Biochemist: How does a binder cover exposed hydrophobic side chains when charges of both signs sit right beside them? That is the problem at this site on a putative Se/S carrier protein-like domain-containing protein from Brachyspira.

The target sequence, possibly one domain of the protein, is: MTKSFCYLKTPRDLIKAEKILSDAGIEVIVRPAPEPIFGVCNMAIDIKDNDKVYIVSLLEAAGLVVLIKDSE

The starting minibinder, 85 residues long, is: MSKVTLLKLVIIAVRNNEFLRAIRVIREIGKSDATDFMIRKTRKARRTLKIIRSGKGGNLAELERRLRQASQVAINLAEALIADQ

Structural biologist: The structures, and whether each substitution helps or hurts, are computed predictions with no measurement behind them. The binder's third helix meets the target around I15 and E18, while its fourth lies against target V30, R31, P32, N42 and M43. Each step alters the best design so far and is compared with it.

Biochemist: What does F37H do in the third helix?

Structural biologist: Predicted affinity is far lower. The phenylalanine nestles among target L14, I15, E18, V30 and M43. The variant cannot be placed reliably, but histidine is probably too small and polar for this largely hydrophobic patch.

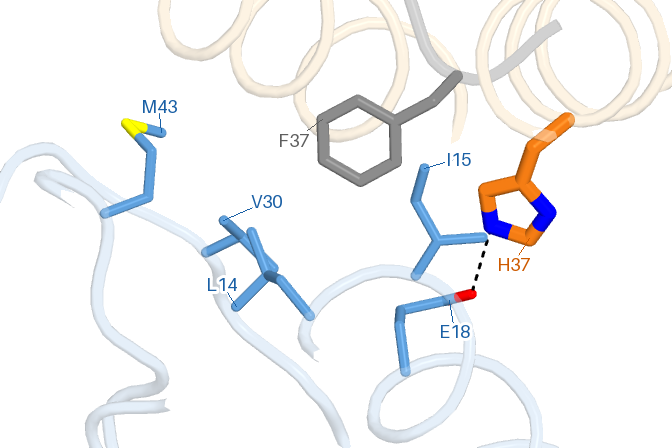
F37H beside target L14, I15, E18, V30 and M43, with the old side chain gray, the new one orange and target residues blue. The close-ups each come from a single predicted structure, whose polar contacts are dashed; a bond that most other predictions lack is treated as absent in the text.

Biochemist: And N76H, in the fourth helix?

Structural biologist: It ranks far worse. The asparagine hydrogen-bonds with target loop residue N42, including its backbone, and rests against target M43. No dependable pose emerges with histidine, whose ring may not fit that bonding geometry.

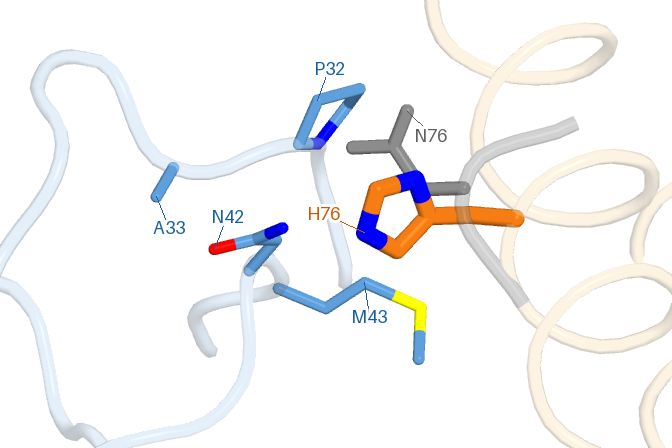
N76H with target P32, A33, N42 and M43.

Biochemist: What about N76T?

Structural biologist: That is expected to hurt, though less severely. The pose is again uncertain. Threonine has a hydroxyl, but perhaps cannot reach target N42 as the amide does.

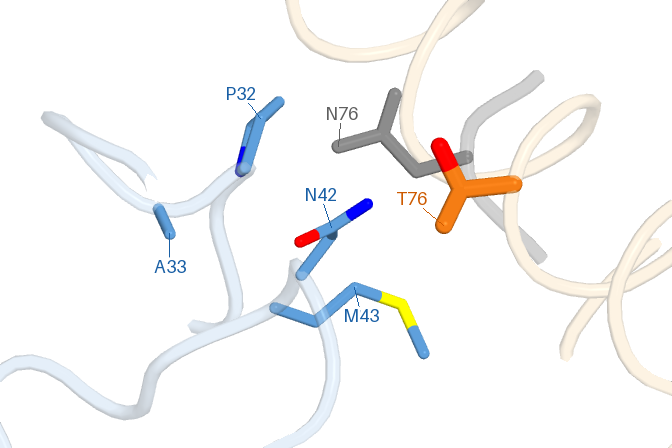
N76T with target P32, A33, N42 and M43.

Biochemist: How does Q72I fare, a turn earlier?

Structural biologist: It is predicted to bind much more weakly. Glutamine lies against target P32, and the isoleucine variant has no trustworthy placement. A hydrophobic side chain beside a proline is apparently not enough.

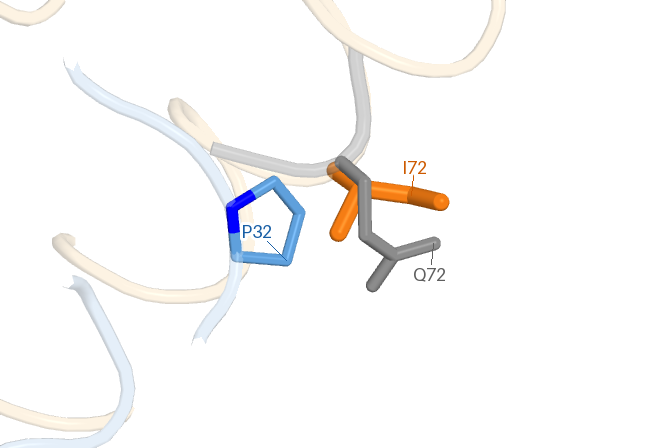
Q72I next to target P32.

Biochemist: What happens with L77P in the same helix?

Structural biologist: The modelled interface deteriorates. Leucine covers target P11, I15 and M43. The new contacts are uncertain, but proline offers less hydrophobic surface and, lacking a backbone NH, may distort the helix.

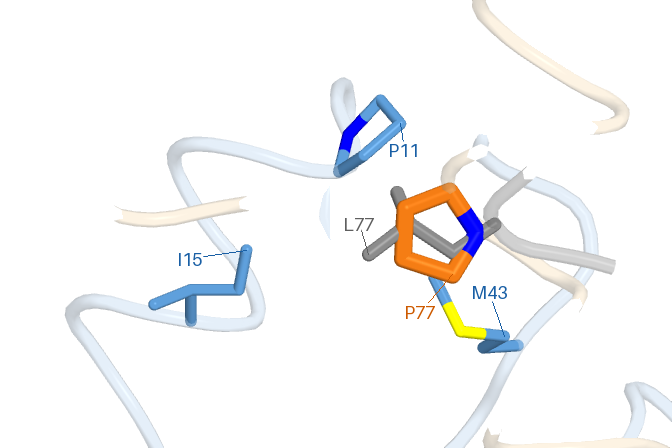
L77P laid onto the earlier design's pose, with target P11, I15 and M43.

Biochemist: And Q72V?

Structural biologist: It ranks worse, with no reliable pose. Valine and isoleucine are both nonpolar and branch close to the backbone, so the spot beside target P32 may prefer glutamine's flexibility or polar tip.

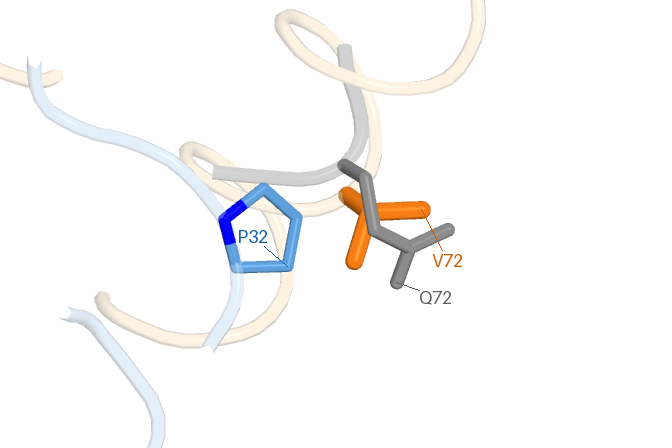
Q72V next to target P32.

Biochemist: What does D33I do in the third helix?

Structural biologist: Predicted affinity is about the same, so aspartate stays. Isoleucine settles against target I15, which aspartate only grazes. However, binder F37 loses target L14 and M43, and binder N76 also loses M43, so the changes may cancel.

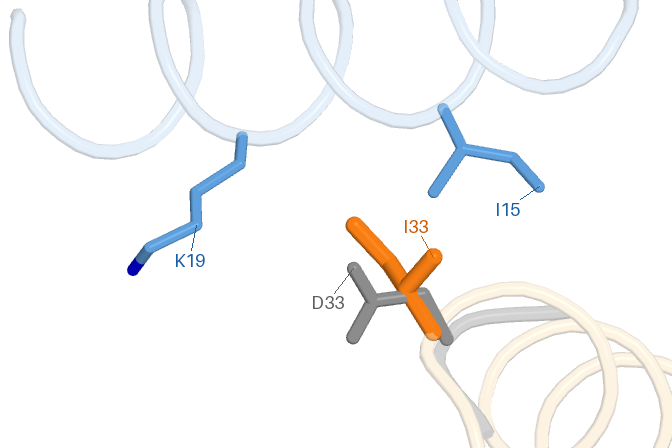
D33I with target I15 and K19.

Biochemist: And next door, A34E?

Structural biologist: It is predicted to bind much more tightly and becomes the best design so far. Alanine hardly reaches target I15, whereas glutamate lies along it and forms a salt bridge with target R12. Its length and charge probably both matter, outweighing a lost contact between binder N76 and target M43.

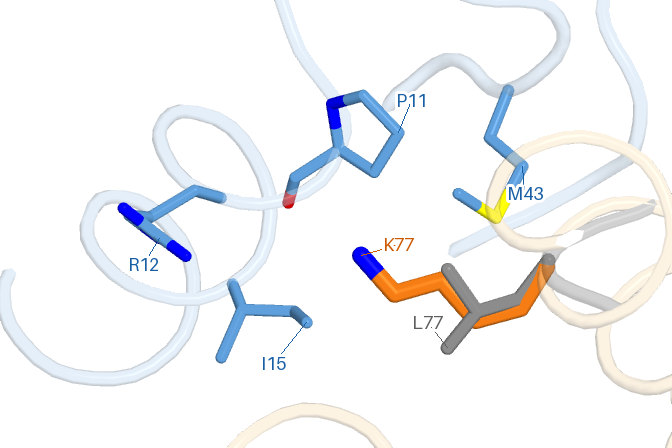
L77K laid onto the earlier design's pose, with target P11, R12, I15 and M43.

Biochemist: Where does L77K fit in?

Structural biologist: It ranks far worse than the starting design, its point of comparison, since this step comes just before A34E. It yields no dependable pose. Lysine would put a charge where leucine meets target P11, I15 and M43, and burying it is probably costly. A34E is therefore carried forward with leucine still in place.

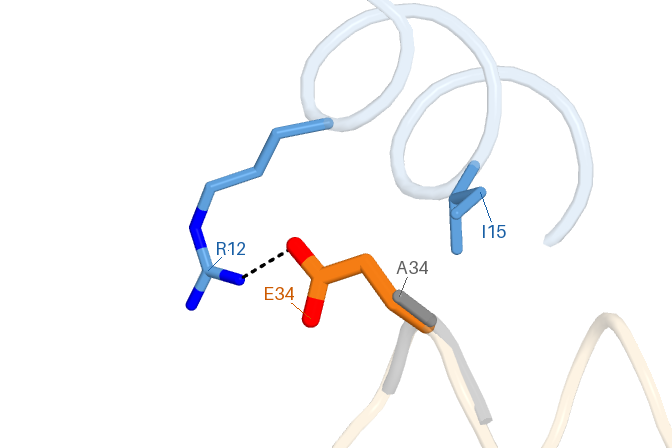
A34E with target R12 and I15.

Biochemist: With E34 in the binder, what does Q69D do?

Structural biologist: The modelled interface improves, and the substitution is kept. This fourth-helix position trades contact with target R31 for target P32. Binder V73 and N76 gain target M43, while binder L77 loses it and N76 gives up a backbone hydrogen bond to target N42. A negative charge near target R31 may help, but no salt bridge appears, so the cause is unclear.

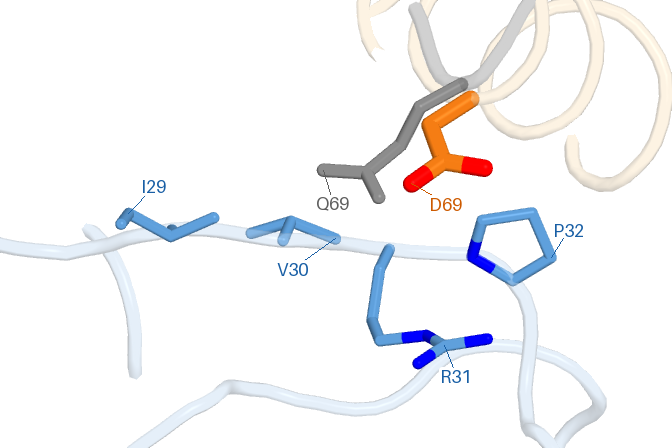
Q69D with target I29, V30, R31 and P32.

Biochemist: How does N76T behave in this background?

Structural biologist: Predicted affinity is lower again. Threonine still touches target N42 and M43 but lacks the hydrogen bond to the N42 backbone, which suggests that this bond is what makes asparagine valuable.

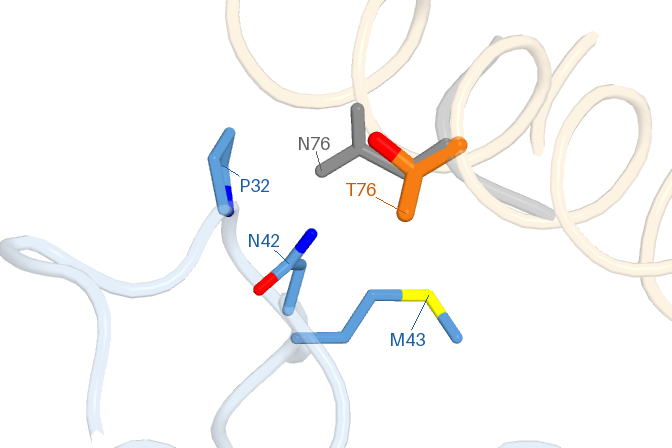
N76T with target P32, N42 and M43.

Biochemist: What about K41P in the third helix?

Structural biologist: It is expected to hurt badly. Lysine pairs with target E18 and leans on target V30, while proline makes no lasting contact and may bend the helix. Binder F37 loses target M43, binder L77 loses target P11, and binder R65 comes close to the like charge of target R31.

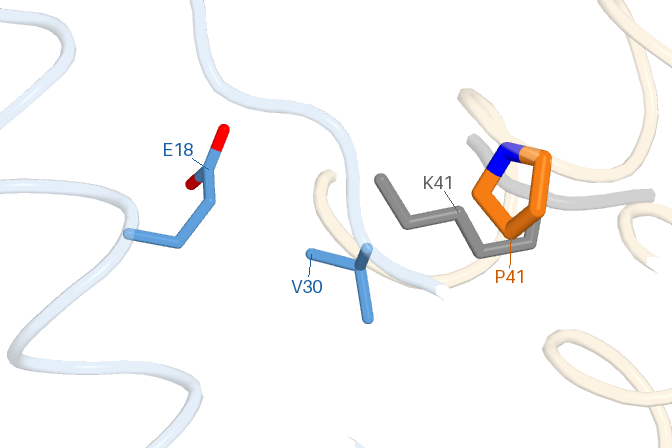
K41P with target E18 and V30.

Biochemist: And L49F, further along?

Structural biologist: The ranking is essentially unchanged, and leucine stays. Neither side chain steadily touches the target, which probably explains the indifference, although binder N76 loses contact with target M43.

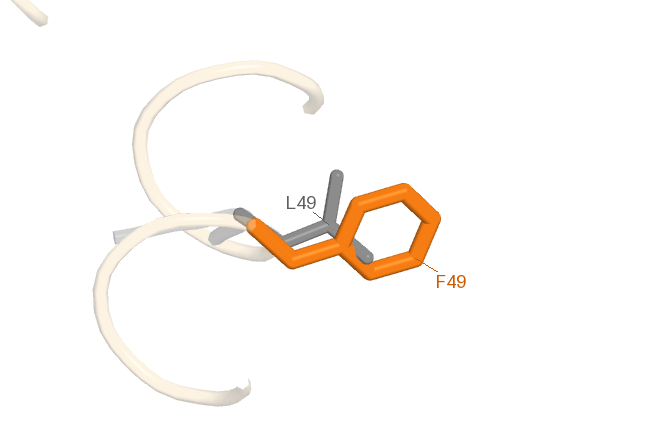
L49F, with no target residue near enough to draw.

Biochemist: What does R40N do in that helix?

Structural biologist: Predicted binding holds about level, so it is not adopted. Arginine's salt bridge with target E18 disappears, as does binder F37's contact with that residue, and asparagine adds nothing steady. Binder K41 also pairs with E18, perhaps making the arginine dispensable.

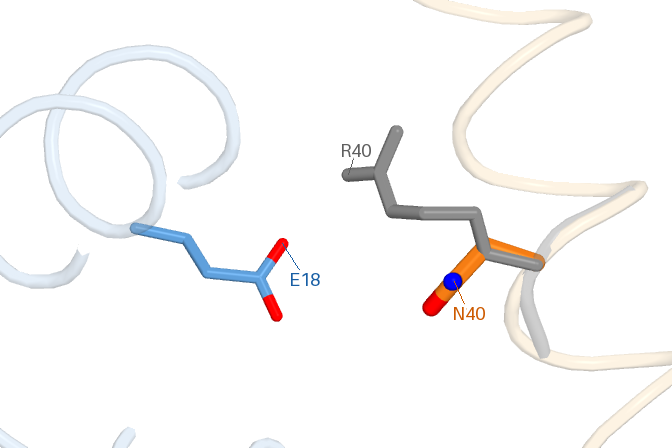
R40N near target E18.

Biochemist: How about V73Y in the fourth helix?

Structural biologist: The modelled interface deteriorates sharply. Valine fits against target V30, R31, P32 and M43. The variant has no convincing pose, and tyrosine is probably too large for that space.

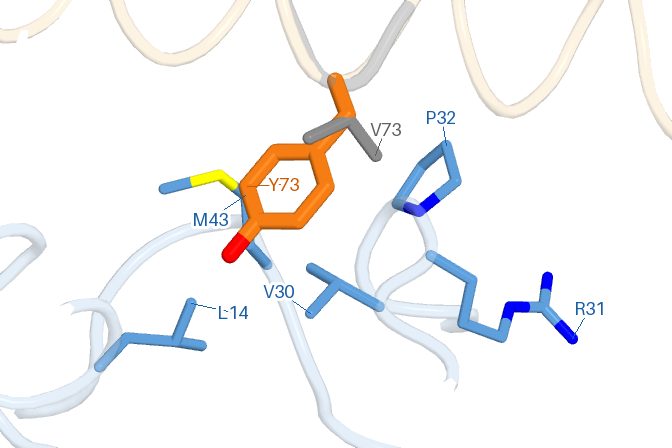
V73Y laid onto the earlier design's pose, with target L14, V30, R31, P32 and M43.

Biochemist: And A80F, two turns along?

Structural biologist: Predicted affinity is higher, making this the best design so far. Alanine only brushes target P11, whereas phenylalanine lies against both P11 and R12, and binder D84 gains a salt bridge with target R12. The ring seems to fill spare room, although binder E34 loses target I15 and binder L77 loses target P11.

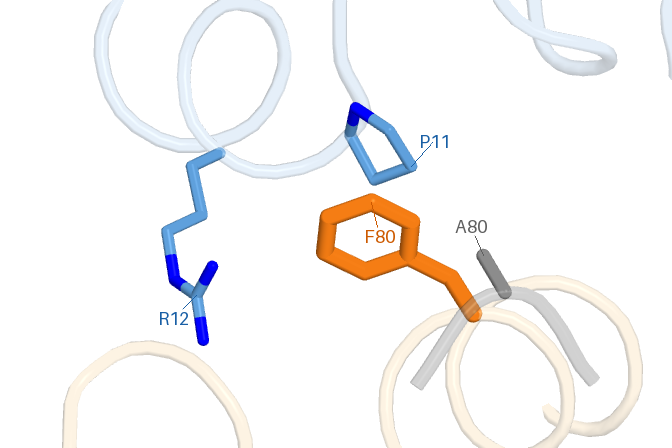
A80F with target P11 and R12.

Biochemist: What happens with V73K?

Structural biologist: It is predicted to bind far more weakly, and its placement is uncertain. Like tyrosine, lysine is larger and more polar than valine, so the close fit against target V30 to P32 and M43 probably calls for something compact and hydrophobic.

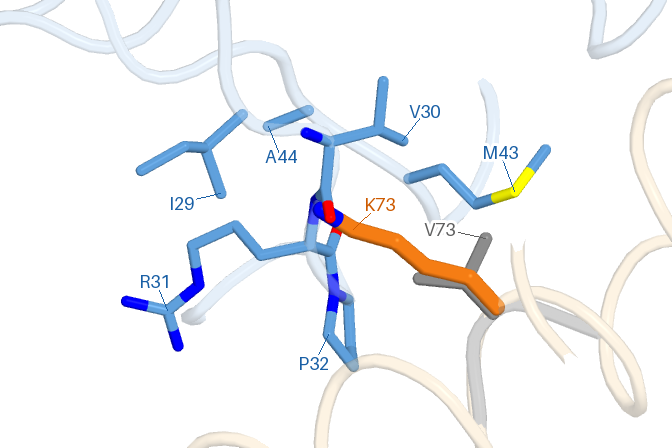
V73K laid onto the earlier design's pose, with target I29, V30, R31, P32, M43 and A44.

Biochemist: And I12T, in the binder's first helix?

Structural biologist: It ranks about the same and is not kept. Neither residue makes lasting contact with the target, so there is probably little at the interface to change.

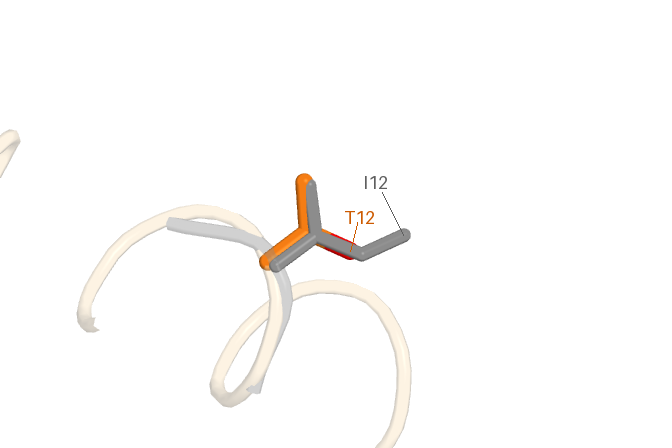
I12T, with no target residue near enough to draw.

Biochemist: What does D84E do in the fourth helix?

Structural biologist: Predicted affinity hardly moves, and aspartate stays. Both acids form the salt bridge with target R12, so the extra length seems immaterial.

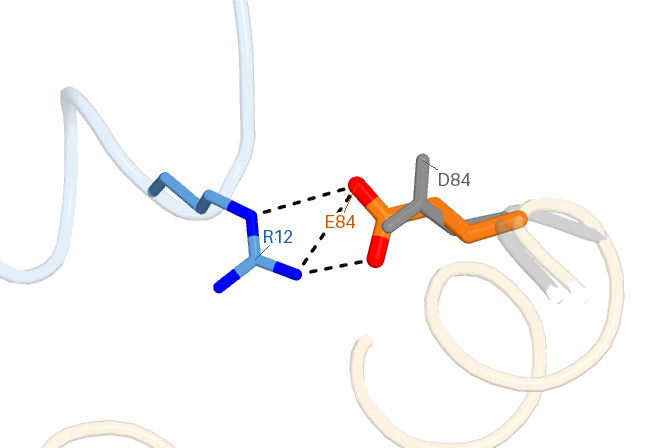
D84E near target R12.

Biochemist: Which design is best overall?

Structural biologist: The one carrying A34E, Q69D and A80F, which ranks far better than the start and has a confidently predicted interface.

Its sequence is: MSKVTLLKLVIIAVRNNEFLRAIRVIREIGKSDETDFMIRKTRKARRTLKIIRSGKGGNLAELERRLRDASQVAINLAEFLIADQ

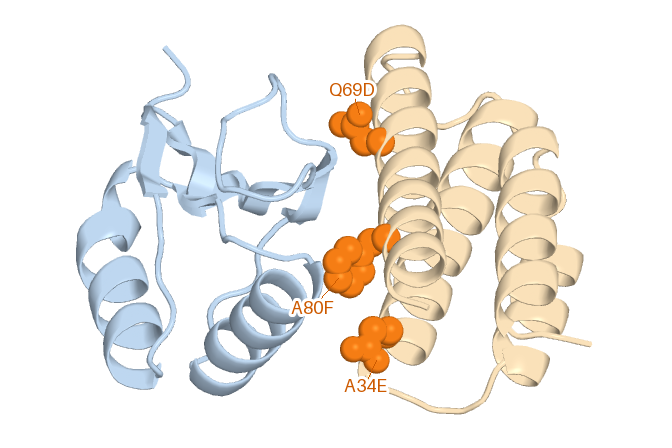
The final complex, with the target pale blue, the binder pale orange and the side chains changed by A34E, Q69D and A80F as orange spheres.

Biochemist: So what does this target want from a binder?

Structural biologist: The predictions favor a hydrophobic center: an aromatic F37 against target L14, I15, V30 and M43, a compact V73 against the target strand, and L77 on target I15. Beside it, they favor binder N76 for its hydrogen bond to the target N42 backbone, with polar Q72 and D69 against target P32.

At the rim, they favor engaging target R12 with an acid at binder position 34 and a ring at 80, accompanied by either acid at 84. Binder K41 pairs with target E18, while the salt bridges from binder R40 to target E18 and binder D33 to target K19 appear less important, though D33 is varied only in the starting background. The predictions disfavor histidine at binder position 37, bulk or charge at 73, lysine at 77, branched hydrophobic residues at 72, histidine or threonine at 76, and proline within either contact helix.